User: The target is pre-mRNA-splicing factor 18.

Target sequence: MDIITKFLKFLLGVWAKELNAREDYVKRSVQGKLNSATQKQTESYLRPLFRKLRKRNLPADIKESITDIIKFMLQREYVKANDAYLQMAIGNAPWPIGVTMVGIHARTGREKIFSKHVAHVLNDETQRKYIQGLKRLMTICQKHFPTDPSKCVEYNAL

Starting nanobody, numbered sequentially: QVQLVESGGGLVQPGGSLRLSCAASGFTFSLYMMNWYRQVPGQGLEWVTSIARSGDIRYADSVKGRFTVSRDNPKSTVSLQMNSLKPEDTGVYYCMALQLYDTFIYYWGQGTQVTVSS

Backbone model:
């Protein structure tokens, strides 16, 4: 089994175990159901990535980028992992966020990774989905395997 | 209020040099990846370079060896030294601050014109 697949499946398991260990009233709440649905969605998003790795069908540059991200996560270098993610998601073919055919109209903003506004920056919809799934697992990894705050991303600080 | 202000653009002959600067305010600069993009007339935006929060630097192939990006976190500035300029480097240069937590968070500057012409 490819190292990328092995590690990401391990993190999916860690996440599932966390969610299953919650008290029933939490699991049945609106937010609890949303969290469970998000974990299942992430499994679905990653399935094509695992298939492409098994069939050796993943573009070499994407595989190299994901390998670098996983290397940094294994070292608990979460800032470096996040930087590598940004470079993979934006750096090679960016239609920059906040841009339209008329120019830059949104000088400041927030944009979902899966937004149609970034559709041309990422290769295709399947790729955007497993790239988003990877991001979710990076957050899970840091949560369960914390280290020196200087190496951690401030996910809650906004 | 978040603000990114580019400066240092102008008219230069082929083979010349320019240094662009981008002054940032209103956010914690040291936590963001800083990027330079350029808009060539009649075309969309093109990524030029990035300097990550960790200090990792990437360049587009078209500018490698000619451009150097740097950042000064205490001064909240990112700079782009552009050497051996070519007519195809002509465009409006924008700095862009980017972070990703659960969503992309981005800020764009106003742009500065660079014209490389005889």
């Amino acid at each position: 089994m490819d190292i990328i697949t092995k590690f990401l499946k391990f993190l999916l398991g860690v996440w599932a175990k966390e969610l299953n260990a919650r008290e029933d009233y939490v699991k049945r709440s609106v937010q609890g159901k949303l969290n469970s649905a998000t974990q299942k969605q992430t499994e679905s998003y990653l399935r094509p990535l695992f298939r492409k790795l098994r069939k050796r069908n993943l573009p070499a540059d994407i595989k190299e980028s994901i390998t670098d991200i996983i290397k940094f996560m294994l070292q608990r270098e979460y800032v470096k992992a996040n930087d590598a993610y940004l470079q993979m998601a934006i750096g090679n073919a960016p239609w920059p966020i906040g841009v339209t055919m008329v120019g830059i109209h949104a000088r400041t903003g927030r944009e979902k990774i899966f937004s149609k506004h970034v559709a041309h920056v990422l290769n295709d919809e399947t790729q955007r989905k497993y790239i988003q799934g990877l991001k979710r697992l990076m957050t899970i990894c840091q949560k369960h395997f914390p280290t020196d705050p200087s190496k951690c991303v401030e996910y809650n600080a906004l | 209020q978040v603000q990114l202000v580019e400066s240092g653009g102008g008219l230069v002959q082929p083979g010349g040099s320019l240094r662009l600067s981008c002054a940032a305010s209103g956010f914690t600069f040291s936590l963001y990846m800083m990027n330079w993009y350029r808009q060539v007339p009649g075309q969309g935006l093109e990524w030029v370079t990035s300097i990550a929060r960790s200090g990792d630097i990437r360049y587009a192939d078209s500018v490698k060896g000619r451009f150097t990006v740097s950042r000064d976190n205490p001064k909240s500035t990112v700079s782009l030294q552009m050497n051996s300029l070519k007519p195809e480097d002509t465009g409006v240069y924008y700095c862009m601050a980017l972070q990703l937590y659960d969503t992309f968070i981005y800020y764009w500057g106003q742009g500065t014109q660079v014209t490389v012409s005889s």

Reply: Every structure and outcome here is predicted, and none comes from measurement.

User: With the starting nanobody as template, what verdict describes predicted binding after L100R and F104H?

Reply: Decline, a large one, with no reliable pose. In the template's CDR3, L100 touches target Y85, L86, I113 and K135, while F104 contacts L86, I90, I97 and I113. This mostly greasy surface probably suits charged or polar replacements poorly.

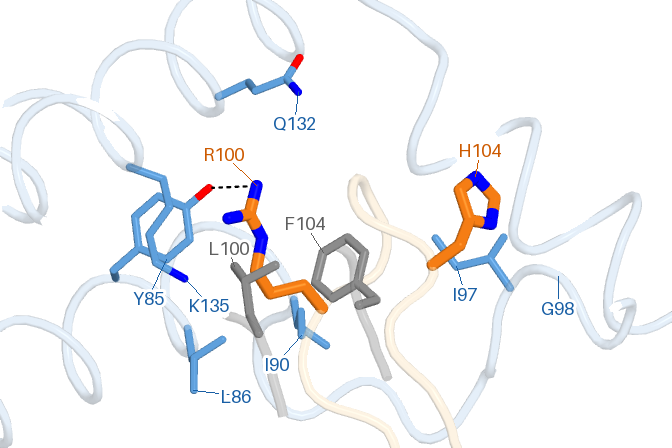
L100R and F104H near target Y85, L86, I90 and I97, with old side chains gray, new ones orange and target residues blue. Only one of the repeated predictions is pictured each time, with dashes for its possible hydrogen bonds; the text goes by what most predictions agree on, which may be fewer bonds.

User: What happens to predicted affinity with R53K and Y101G?

Reply: It falls sharply, and the pose becomes uncertain. R53, in CDR2, forms a salt bridge with target E154, and Y101 lies against target V153, E154, Y155 and L158. Lysine keeps the charge with less reach, while glycine removes the side chain; either could matter.

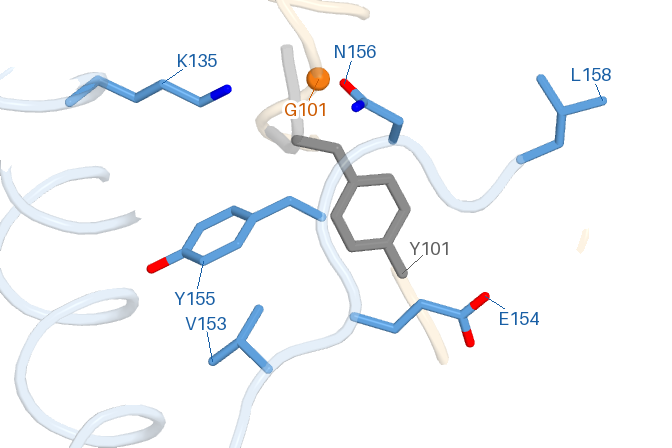
Y101G beside target V153, E154, Y155 and L158.

User: Up, down or flat: predicted binding after L100D and F104Y?

Reply: Down. D100 gains a salt bridge to target K135 but gives up leucine's packing and its backbone hydrogen bond to N82. The pose shifts, and Y104 retains only target I97. The new charge pair apparently cannot repay the lost contacts.

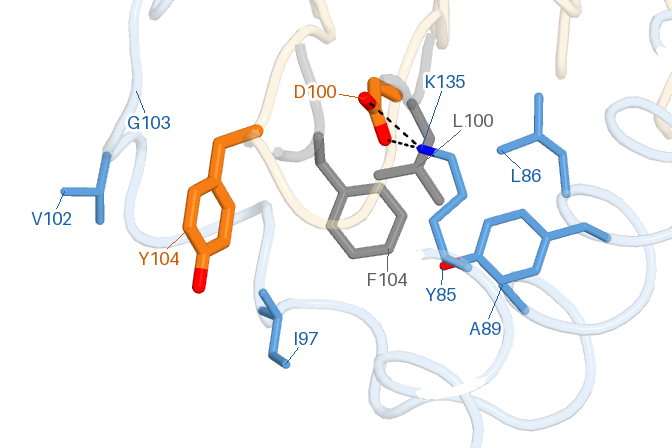
L100D and F104Y with target Y85, L86, I97 and K135.

User: What is the predicted consequence of R53Q and S54N?

Reply: Decline, and a steep one. Glutamine cannot form the salt bridge to target E154, and asparagine may disturb the two hydrogen bonds S54 makes to target D83. Without a trustworthy pose, both explanations are inferences.

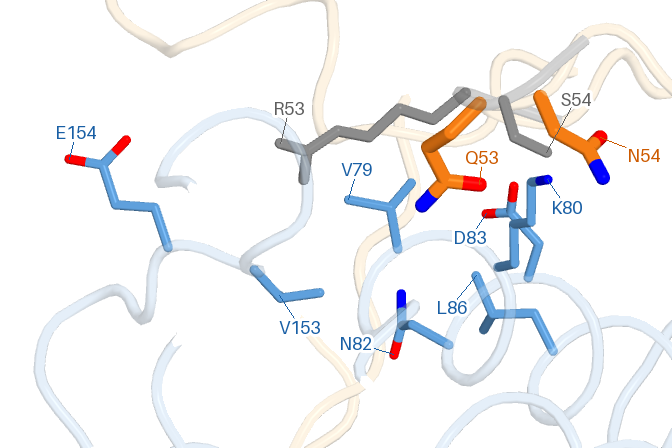
R53Q and S54N near target V79, D83 and E154.

User: How does modelled affinity respond to S54T, T103Q and F104S?

Reply: It drops heavily, with no dependable placement. The template's T103 rests on target E111 and K112, and F104 fills the neighboring hydrophobic patch. Serine would leave that patch largely empty, though the other substitutions may contribute.

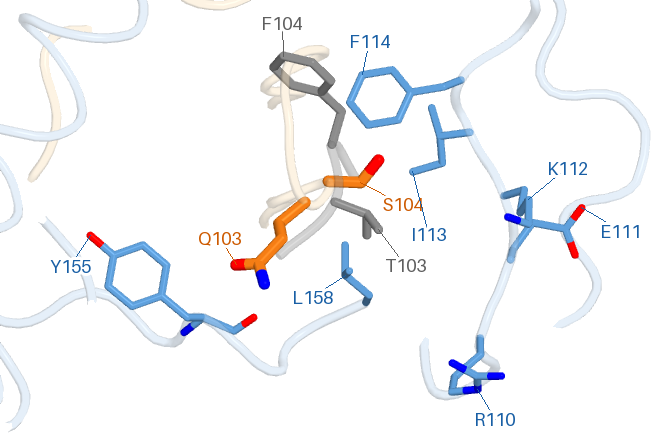
T103Q and F104S beside target E111, K112 and I113.

User: Is predicted binding up, down or flat after Y101I and F104Y?

Reply: Up, so this becomes the template. I101 gives up target V153 and L158 but keeps E154, Y155 and the backbone hydrogen bond to K135. Y104 preserves phenylalanine's contacts and adds packing against target E111 and V118, while binder T103 gains a hydrogen bond to target R110.

Neither substitution can claim the gain alone, but tyrosine fits here, casting suspicion on L100D in round three.

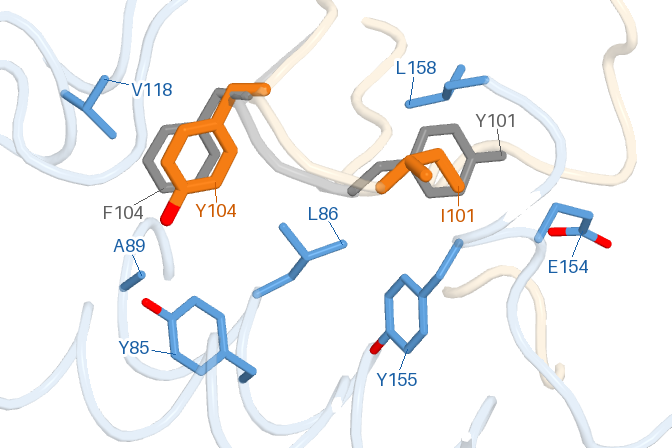
Y101I and F104Y with target L86, V118, E154 and Y155.

User: What word sums up the prediction for S54V and Y104H?

Reply: Decline, by a wide margin, and no pose is convincing. Valine lacks the hydroxyl that S54 offers target D83. Histidine is smaller and more polar than tyrosine, so it probably covers target L86, I90 and I97 less well.

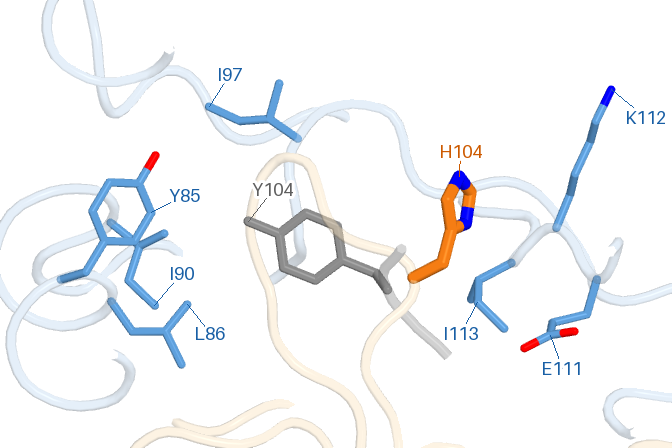
Y104H among target L86, I90, I97 and I113.

User: Where does computed affinity go with L98M, Y106N and Y107F?

Reply: It falls, and the binder shifts. M98 keeps target I90 but loses L86. N106 trades tyrosine's packing on target I97, G98, T108 and G109, plus backbone pairing with G109, for a hydrogen bond to target T100's backbone. F107 loses hold of target T108. Together, these losses suggest a loosened grip by CDR3.

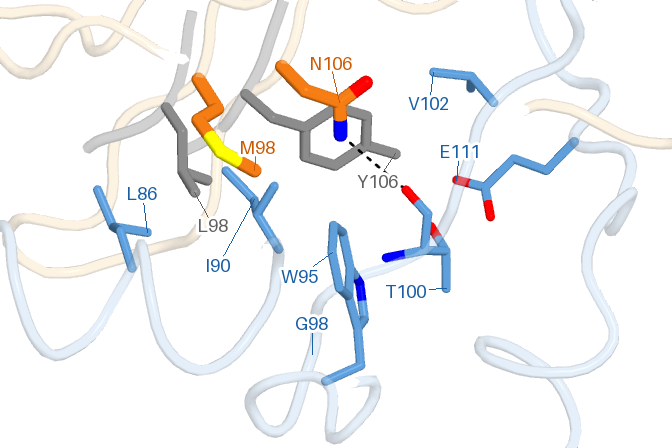
L98M and Y106N near target L86, I90, G98 and T100.

User: Up, down or flat for predicted binding with R53H, D102N and Y106R?

Reply: Far down, without a credible pose. Binder D102 has little target contact to lose. Histidine probably cannot reproduce R53's bridge to target E154, and R106 would bring charge to where a ring meets target I97 and G98.

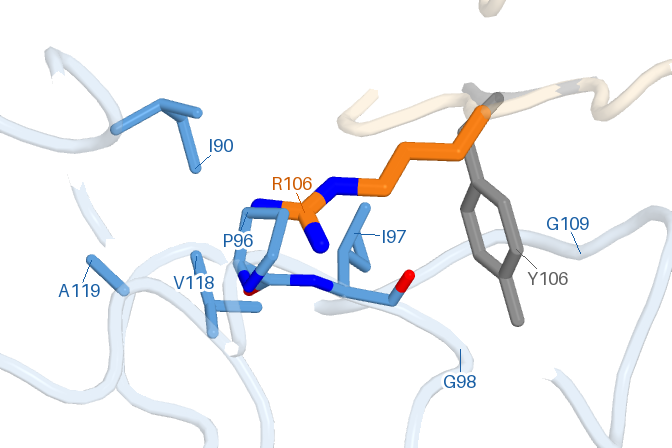
Y106R, laid onto the template's pose, near target I97, G98 and G109.

User: Give a verdict on the predicted effect of A52G, Y104F and I105V.

Reply: Improvement, and all three carry forward in the template. G52 largely withdraws from target D83, while binder M33 gains contact with D83 and R53 makes a backbone hydrogen bond to it. Removing the methyl may let CDR2 settle closer.

The restored F104 contacts target A89 instead of I90, and V105 keeps isoleucine's contact with target R110. Framework Y37 also gains a hydrogen bond to target G91's backbone. Which substitution helps most is unresolved.

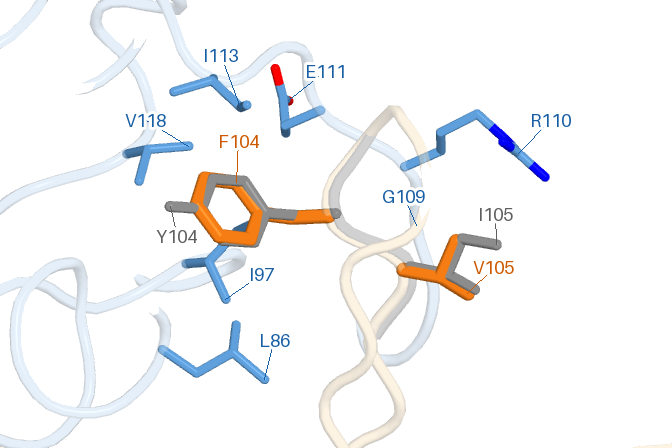
Y104F and I105V with target L86, I97, R110 and I113.

User: What is expected of affinity after M33R, V105S and Y107H?

Reply: It falls a long way, leaving the pose undetermined. M33, in CDR1, fits against target D83, L86 and Q87, where arginine might be crowded despite the nearby acid. The other substitutions reduce the nonpolar surface available to target R110 and T108.

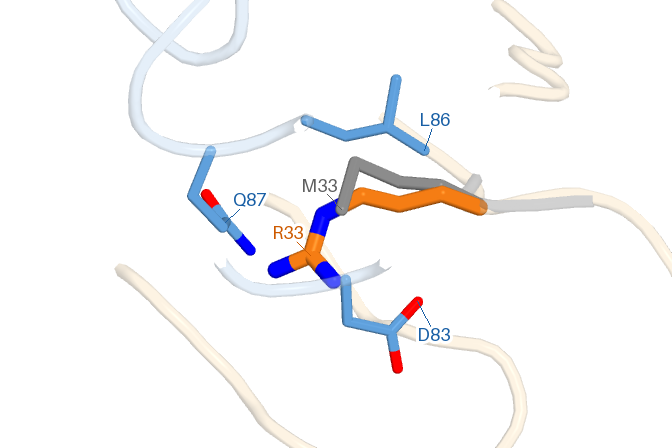
M33R, overlaid on the template's pose, beside target D83, L86 and Q87.

User: Does modelled binding go up, go down or stay flat with S50D, R53M and S54D?

Reply: Well down, with no clear docking position. Binder S50 only grazes target Q87 and G91. Methionine cannot form R53's salt bridge, and D54 would face target D83, so CDR2 probably loses attraction and gains repulsion.

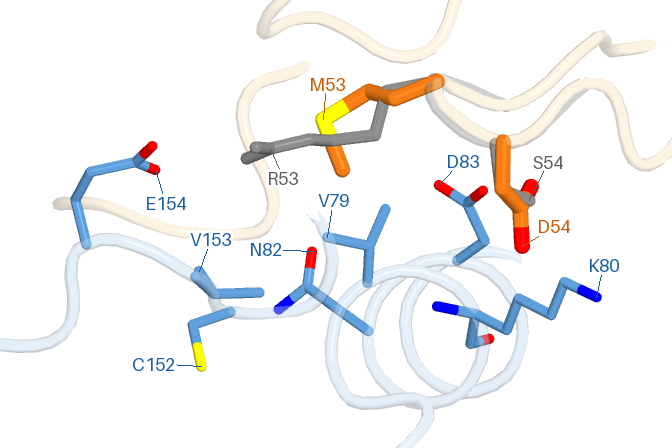
R53M and S54D, superimposed on the template's pose, near target K80, D83 and E154.

User: And a verdict on predicted binding after R53L and T103S?

Reply: Decline, a severe one. L53 still touches target V79 and bonds to D83 through its backbone, but the E154 salt bridge disappears. S103 loses steady contact with target R110, E111 and K112. The binder shifts, pulling framework Y37 and L45 off target P96 and V99, and new contacts with target L158 do not appear to compensate.

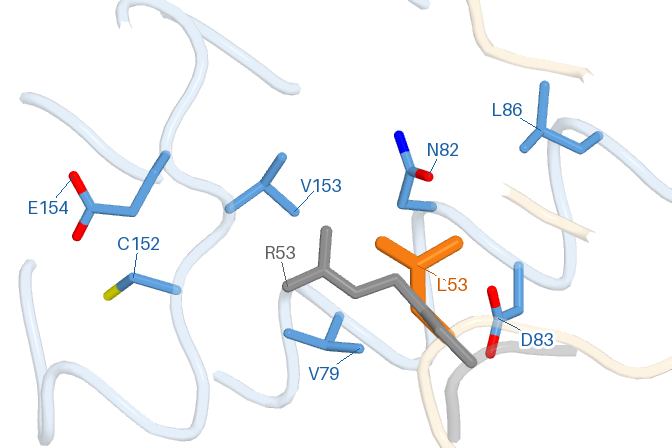
R53L beside target V79, D83 and E154.

User: What happens to computed affinity when S50P and L100I are introduced?

Reply: It falls markedly. I100 keeps target L86, I113 and K135 but loses Y85 and the backbone hydrogen bond to N82, suggesting that shape matters as well as greasiness. P50 hardly meets the target but may distort the binder's strand. Binder Y37 also loses its bond to target G91.

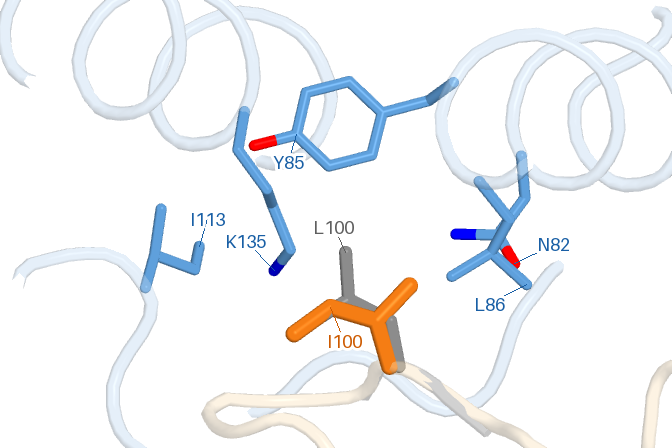
L100I among target N82, Y85, L86, I113 and K135.

User: Up, down or flat: expected binding after R58Y, M96N and V105L?

Reply: Strongly down, with no well-defined pose. In the template, R58 touches target Q87, V105 touches target R110, and M96 just brushes target I97. These modest contacts do not explain so large a drop.

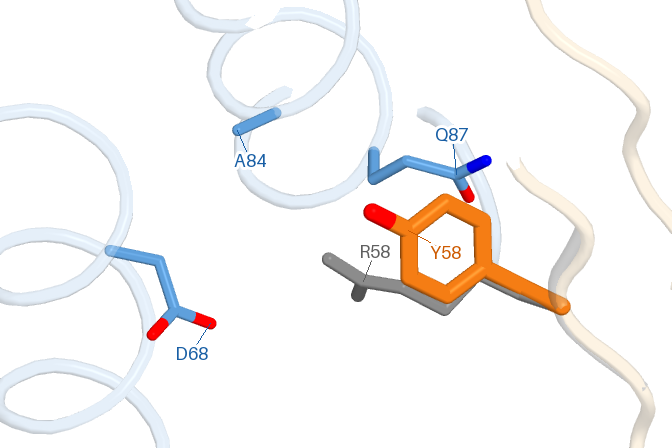
R58Y, placed on the template's pose, near target A84 and Q87.

User: Which design comes out best overall?

Reply: The round ten template, carrying A52G, Y101I and I105V. It is predicted to bind far better than the starting nanobody, with a confidently modelled interface.

Final sequence: QVQLVESGGGLVQPGGSLRLSCAASGFTFSLYMMNWYRQVPGQGLEWVTSIGRSGDIRYADSVKGRFTVSRDNPKSTVSLQMNSLKPEDTGVYYCMALQLIDTFVYYWGQGTQVTVSS

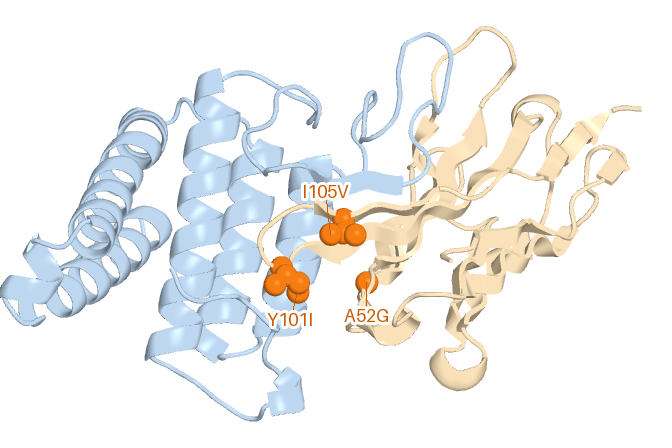
The final complex, with the target pale blue, the binder pale orange and side chains that differ from the start as orange spheres.

User: What does this target want from a binder?

Reply: The predictions favor a hydrophobic center, with binder L98, L100 and a large ring at 104, phenylalanine or tyrosine, covering the patch around target L86, I97 and I113. Binder residues 104, 106 and 108 pair their backbones with target E111, G109 and R107, and Y106 and W108 add aromatic packing. Framework Y37, L45 and W47 extend the contact over target G91, P96, V99 and I104.

At the polar edge, they favor binder R53 for target E154, the small hydroxyl of S54 for D83, and T103 for R110. Smaller residues fit at binder positions 52, 101 and 105, namely glycine, isoleucine and valine.

They disfavor replacing R53, S54, L100 or Y106, or putting histidine or serine at 104. Because every round combines substitutions, these preferences for individual positions remain inferences.